User: How does a small helical binder get a grip on a surface that mixes charged side chains with oily patches? Charges need partners to make up for the water they lose, while nonpolar groups need a close fit. The target is a Roadblock/LAMTOR2 domain-containing protein from Gammaproteobacteria.

Target sequence: MAENKVSVLTPKVIKLAAARELDKLMSVATGIESAVLTTEDGFEVAFKSTDETVDPSKLAAMASSLSAISNMSICETNLGTEYNSIIIESDKGYIVIMDIDNEAFPMILNVVASKNAVLGQILYHARAVVDAFNSKV

Starting minibinder, 89 residues: GEARRERRRRAILGALPFVLEVQRRRAEAVNEPRKRYARREYEEALRRGLGASREAYEAQIRLIREYYEDGAIEHERIAREVFQTNADR

Expert: It has to meet both demands in a single orientation. Every structure and binding outcome here comes from a computational prediction, and none from an experiment. Each mutant is compared with the template, meaning the best design so far. At first that is the starting binder, which has no reliable placement on the target.

User: Take E to R at position 28, L to E at position 63, H to M at position 75 and V to I at position 82. If these were the only changes to the binder, would binding remain the same?

Expert: Yes, it is predicted to stay about the same. The substitutions alter charge on both helices and put methionine and isoleucine on the second. The binder still has no dependable placement, so contacts cannot explain the result. The template stays.

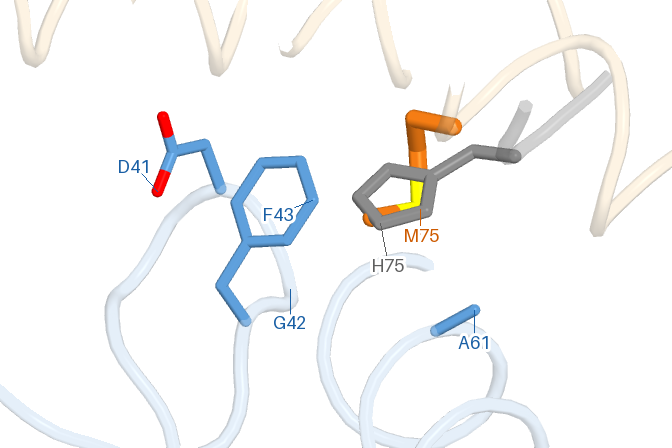
H to M at binder position 75, with the old side chain gray, the new one orange, and target D41, G42, F43 and A61 blue. These views use one predicted model apiece and draw its polar contacts as dashes; only those that persist from model to model count as bonds in the text.

User: Does R to L at position 34 leave binding unchanged?

Expert: No, predicted binding goes down. The first helix loses a positive charge, which might matter against the target's acidic residues, but neither version docks clearly enough to tell. R34 stays.

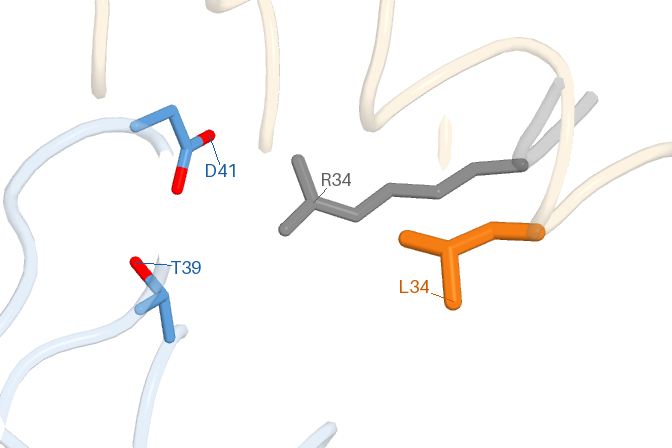
R to L at binder position 34, with target T39 and D41.

User: Could A to S at position 79 weaken the interaction?

Expert: Unlikely; it is expected to stay similar. Serine adds a hydroxyl to a small side chain on the second helix and finds no consistent partner on the target. The template keeps alanine.

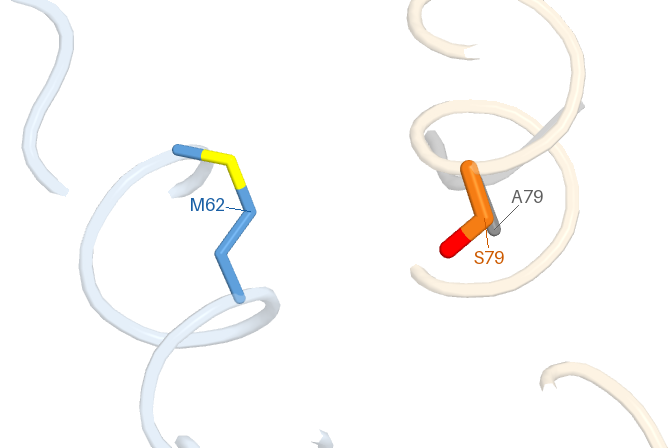
A to S at binder position 79, with target M62.

User: Would I to T at position 78 make binding worse or better?

Expert: Worse, by prediction. Threonine is more polar and less suited to a helix, and either property could hurt on the second helix. With both placements uncertain, that is only a guess. I78 stays.

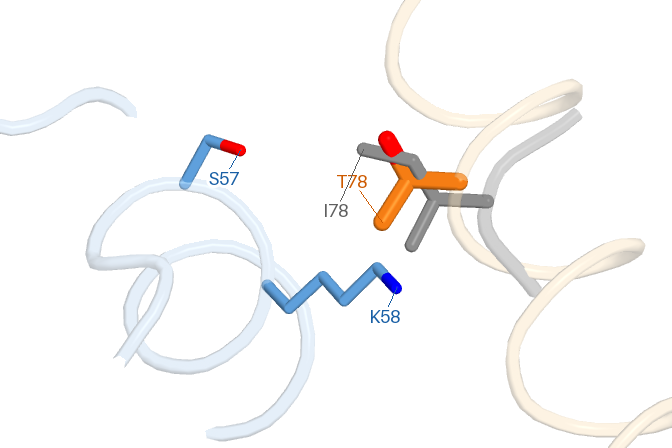
I to T at binder position 78, with target S57 and K58.

User: With Y to L at positions 67 and 68, H to I at position 75 and I to D at position 78, would binding remain the same?

Expert: No, computed binding decreases. The second helix loses three rings and gains a negative charge. There are no trustworthy contacts to compare, and no single substitution can be blamed. None is kept.

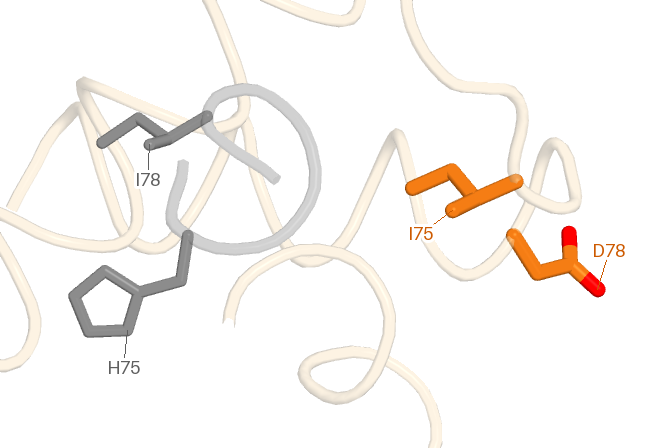
H to I at binder position 75 and I to D at position 78, with the old binder overlaid on the new placement and no target residue near enough to draw.

User: Does Y to A at position 67 leave binding unchanged?

Expert: Yes, the prediction is roughly unchanged. A large ring disappears, but the binder is poorly located with or without it, so this says little about its role in a formed interface. The template keeps Y67.

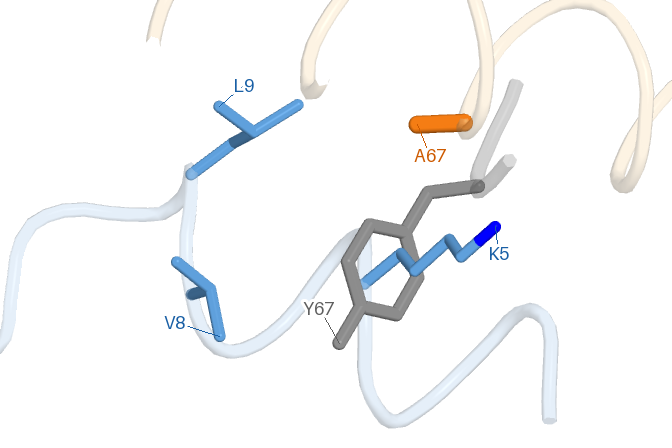
Y to A at binder position 67, with target K5, V8 and L9.

User: Could A to L at position 79 weaken the interaction?

Expert: Unlikely; it is predicted to strengthen it. The binder now takes up a defined position, with its L79 resting against target A61. Leucine probably reaches a nonpolar spot that alanine and serine are too short to cover. This mutant becomes the template.

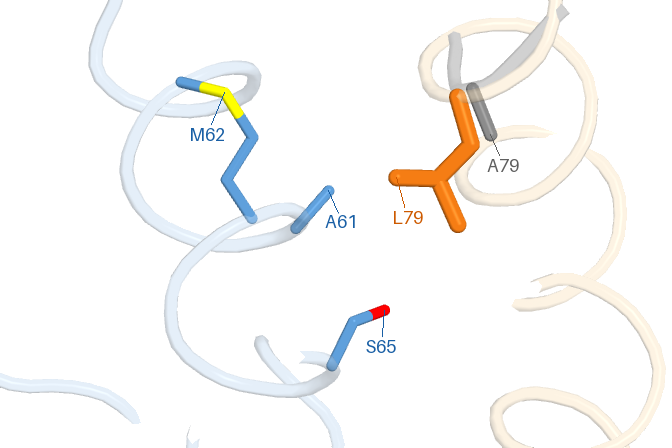
A to L at binder position 79, with target A61, M62 and S65.

User: On this template, would Y to A at position 67 make binding worse or better?

Expert: Worse, as modelled. Binder Y67 lies against target F43, and with alanine there the whole placement becomes uncertain again. The same substitution makes little difference in the starting binder, presumably because it has no settled interface to lose. Y67 stays.

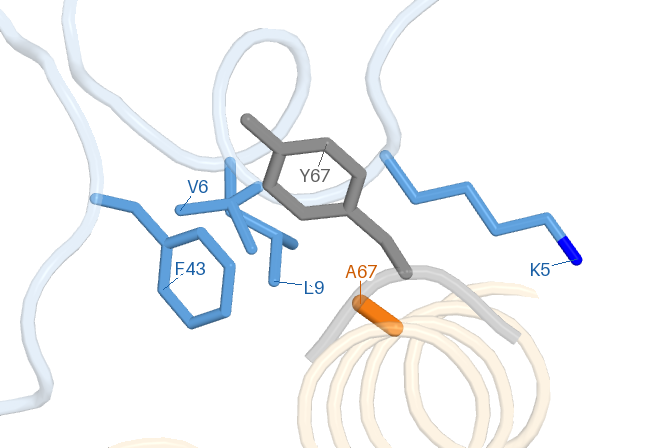
Y to A at binder position 67, with target K5, V6, L9 and F43.

User: If L to M at position 79 were the only difference from the template, would binding remain the same?

Expert: No, it is predicted to decrease. Methionine keeps the contact with target A61 and also reaches M62, but the binder shifts. Its Q23 and R26 gain hydrogen bonds to target S64 and S67 respectively, while R26 leaves target D41 and binder Y67 and Y68 both leave target F43. The lost aromatic packing may outweigh the gains. The template keeps leucine.

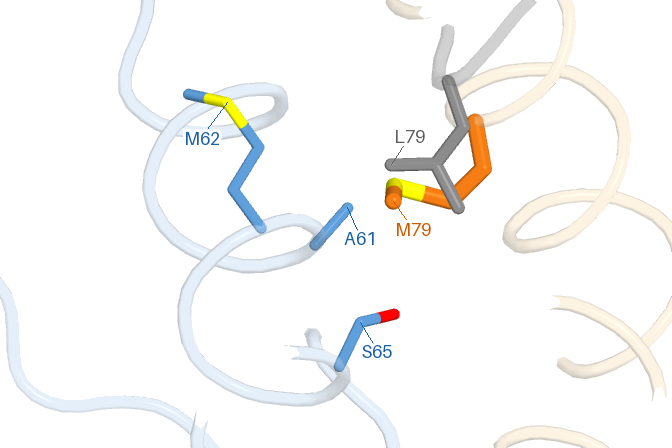
L to M at binder position 79, with target A61, M62 and S65.

User: Does combining Y to A at position 67, H to M at position 75, L to M at position 79 and T to E at position 85 leave binding unchanged?

Expert: No, predicted binding goes up. Binder A67 sits against target K5, V6 and L9, whereas tyrosine meets target F43. Binder M75 gives up histidine's hydrogen bonds to the backbone of target D41 and G42 but still covers G42, F43 and A61. Binder M79 stays on target A61, and E85 forms a salt bridge with target K58 where threonine has no lasting contact.

The first helix adjusts too. Its Q23 and R26 gain hydrogen bonds to target S64 and S67, and its V30 meets target E40, while packing against target M72 and D41 is lost.

The substitutions at 67 and 79 each hurt alone on the same template, so their effects seem to depend on their neighbors. M75 may help accommodate them, but it is never changed alone. All four enter the template.

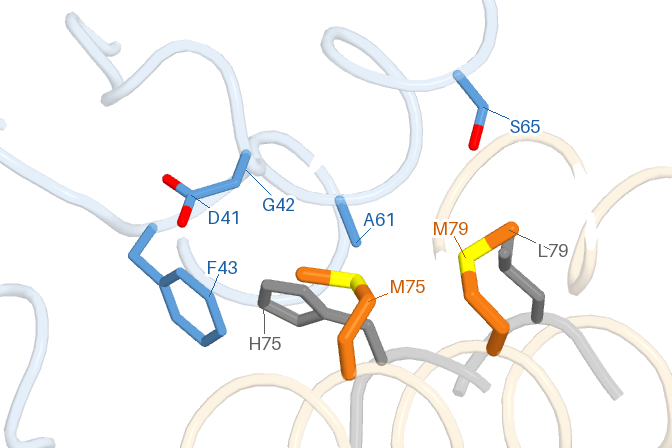
H to M at binder position 75 and L to M at position 79, with target D41, G42, F43, A61 and S65.

User: Could P to R at position 33 weaken the interaction?

Expert: Unlikely; it is predicted to strengthen it greatly. Proline has no regular contact with the target, whereas arginine forms a salt bridge with target E40 and leans on P106. Along the same helix, binder V22, R26 and Y37 gain packing against target M72, S67 and E103 respectively. On the other helix, I64 leaves target L9 and D70 loses its salt bridge to target K5.

Proline also interrupts a helix's backbone hydrogen bonding, so the gain may reflect both a more regular first helix and a well-placed charge. R33 is carried forward.

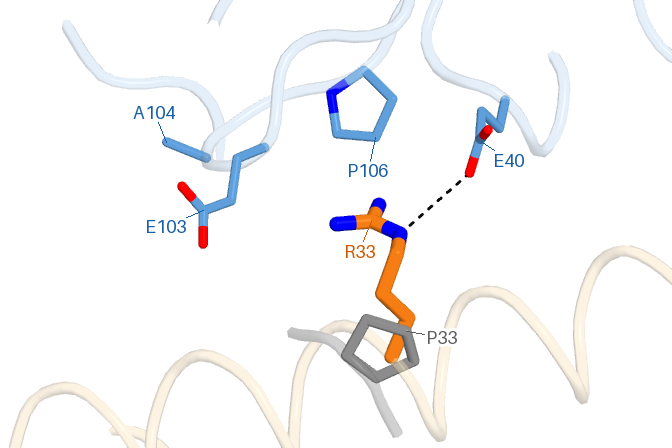
P to R at binder position 33, with target E40, E103, A104 and P106.

User: Would A to V at position 67 make binding worse or better?

Expert: Neither, by prediction. Valine touches target K5 and L9 but drops alanine's contact with V6, and binder D70 regains its salt bridge to target K5. A slightly larger nonpolar group appears to fit without adding much. A67 stays.

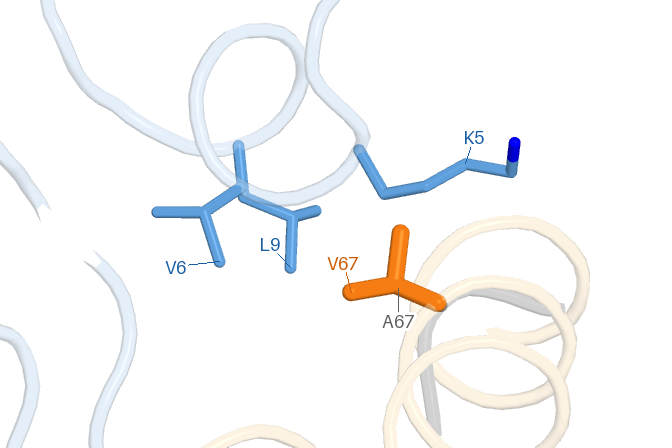
A to V at binder position 67, with target K5, V6 and L9.

User: If R to F at position 26 were the only difference, would binding remain the same?

Expert: No, computed binding falls sharply. From the first helix, arginine lies along target E40, S67 and A68 and hydrogen bonds to S67 and the backbone of S64. Phenylalanine still touches target E40 and A68, but its ring cannot make those bonds, and binder V22 loses target I69. The site seems to need arginine's polar tip as well as its bulk. R26 stays.

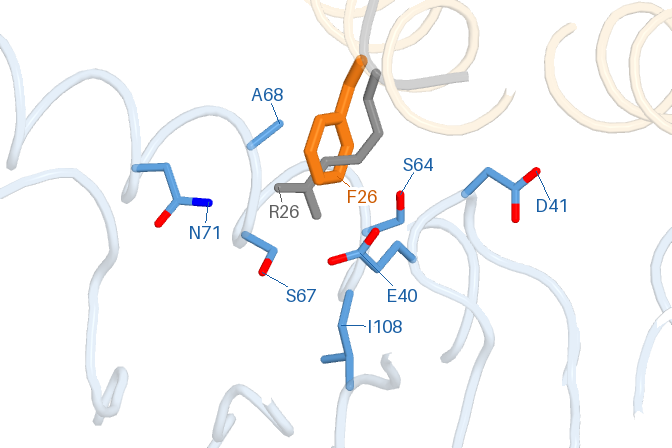
R to F at binder position 26, with target residues including E40, S64, S67 and A68.

User: Does A to D at position 67 leave binding unchanged?

Expert: No, predicted binding goes down. Aspartate gains a salt bridge and a backbone hydrogen bond with target K5 and still touches L9, but it sits near the like charge of target D41. Binder L63 also loses target V8 and L9. Repulsion and lost packing plausibly cost more than the new bonds return, so alanine stays.

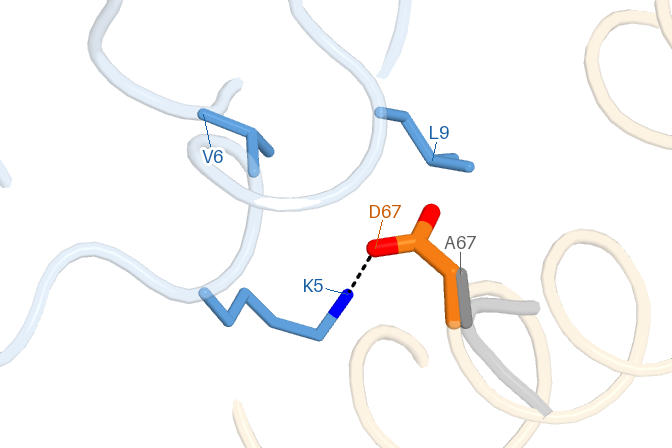
A to D at binder position 67, with target K5, V6 and L9.

User: Could Q to H at position 23, R to F at position 33 and R to K at positions 34 and 40 together weaken the interaction?

Expert: Yes, they are expected to weaken it severely. At binder position 23, histidine touches target S64 and S65 and keeps the hydrogen bond to S65, but loses glutamine's bonds to S64 and the D41 backbone. Binder F33 retains target P106 without the salt bridge to E40. Binder K34 loses the bridge to target D41 and only grazes L9, while binder K40 still pairs with target E103.

Other contacts rearrange as well. The thinner polar network around target E40 and D41 is a likely cause, though the blame cannot be divided among the four. The template stays.

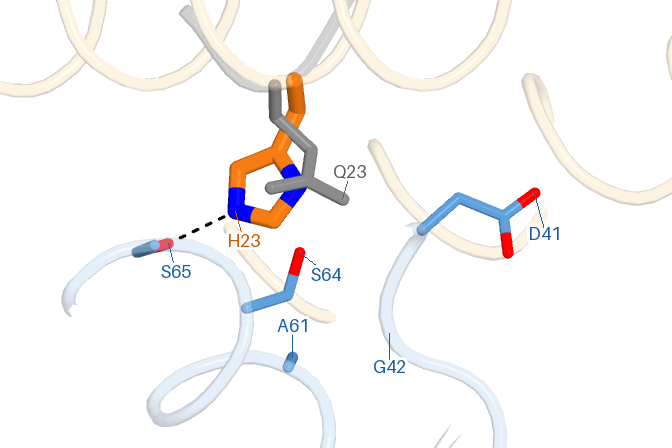
Q to H at binder position 23, with target D41, G42, A61, S64 and S65.

User: Would E to T at position 85 make binding worse or better?

Expert: Neither, as modelled. Restoring threonine removes the salt bridge to target K58, and binder L63 slips off target V8 and L9. That bridge appears dispensable, perhaps because binder E81 also pairs with the same lysine. The template keeps E85.

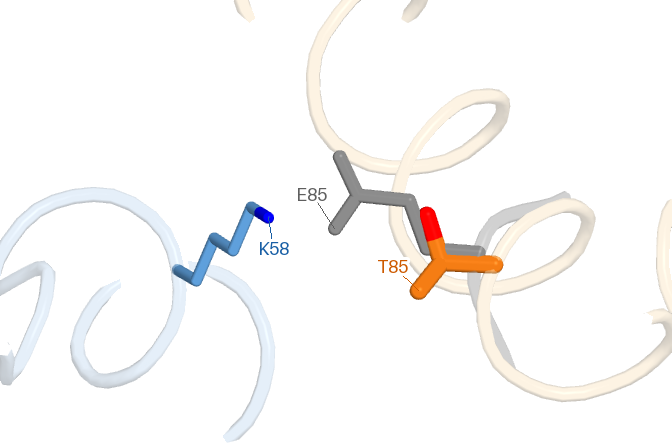
E to T at binder position 85, with target K58.

User: With R to K at position 40, D to E at position 70, G to I at position 71 and V to W at position 82, would binding remain the same?

Expert: No, it is predicted to drop steeply. Binder K40 keeps the bridge to target E103, and E70 touches target A2 as well as K5. Binder I71 presses against target V6, D41 and F43, where glycine only brushes V6 and F43. Binder W82 meets target K58 and M62, as valine does.

Although binder E74 gains target A2, binder A67, I78 and M79 lose target V6, K58 and A61 respectively. The added bulk may prop the second helix away from the surface, but no one substitution is shown to be responsible. None is kept.

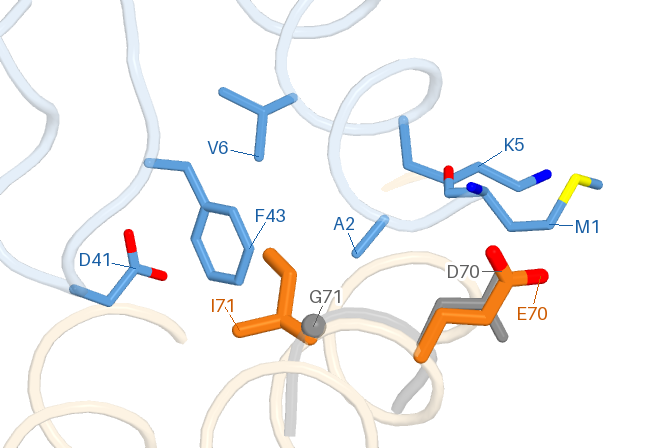
D to E at binder position 70 and G to I at position 71, with target M1, A2, K5, V6, D41 and F43.

User: Which design ranks best overall, and what does this target want from a binder?

Expert: The best is the template that gains R33: GEARRERRRRAILGALPFVLEVQRRRAEAVNERRKRYARREYEEALRRGLGASREAYEAQIRLIREAYEDGAIEMERIMREVFQENADR

It differs from the start by P to R at position 33, Y to A at position 67, H to M at position 75, A to M at position 79 and T to E at position 85. Its predicted binding is far better, and its interface is modelled with confidence.

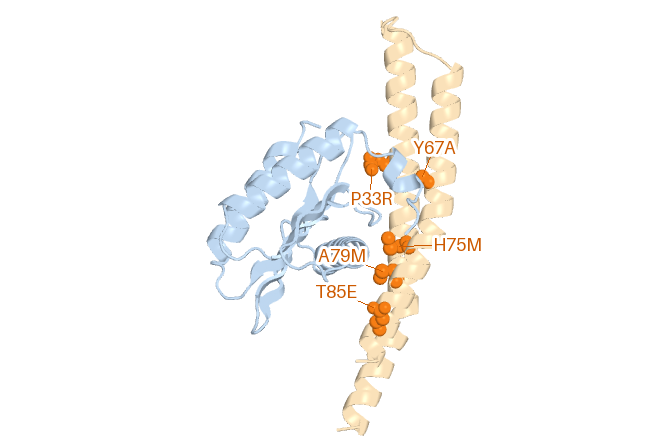
The whole final complex, with the target pale blue, the binder pale orange and the side chains that differ from the start as orange spheres.

On the binder's first helix, the predictions favor long polar and positive side chains. Arginines at 33, 34 and 40 pair with target E40, D41 and E103 respectively, and lysine can also make the last of those bridges. Binder Q23 and R26 supply hydrogen bonds around target S64, S65 and S67, while binder F18 and V22 cover the nonpolar patch at target I69 and M72.

On the second helix, they favor closely fitted nonpolar groups: L63 against target V8 and L9, alanine or valine at 67 in the final setting, and methionine at 75 over target G42, F43 and A61. Position 79 suits a nonpolar side chain long enough to reach target A61, either leucine or methionine depending on its neighbors. Binder I78, E81 and V82 gather around target K58, where the extra salt bridge from position 85 looks optional.

The predictions argue against proline at 33, phenylalanine at 26 and aspartate at 67, and against leucine at 34 or threonine at 78 in the starting binder. From combined substitutions, they also argue against stripping polar contacts from the first helix or crowding the second with bulky side chains.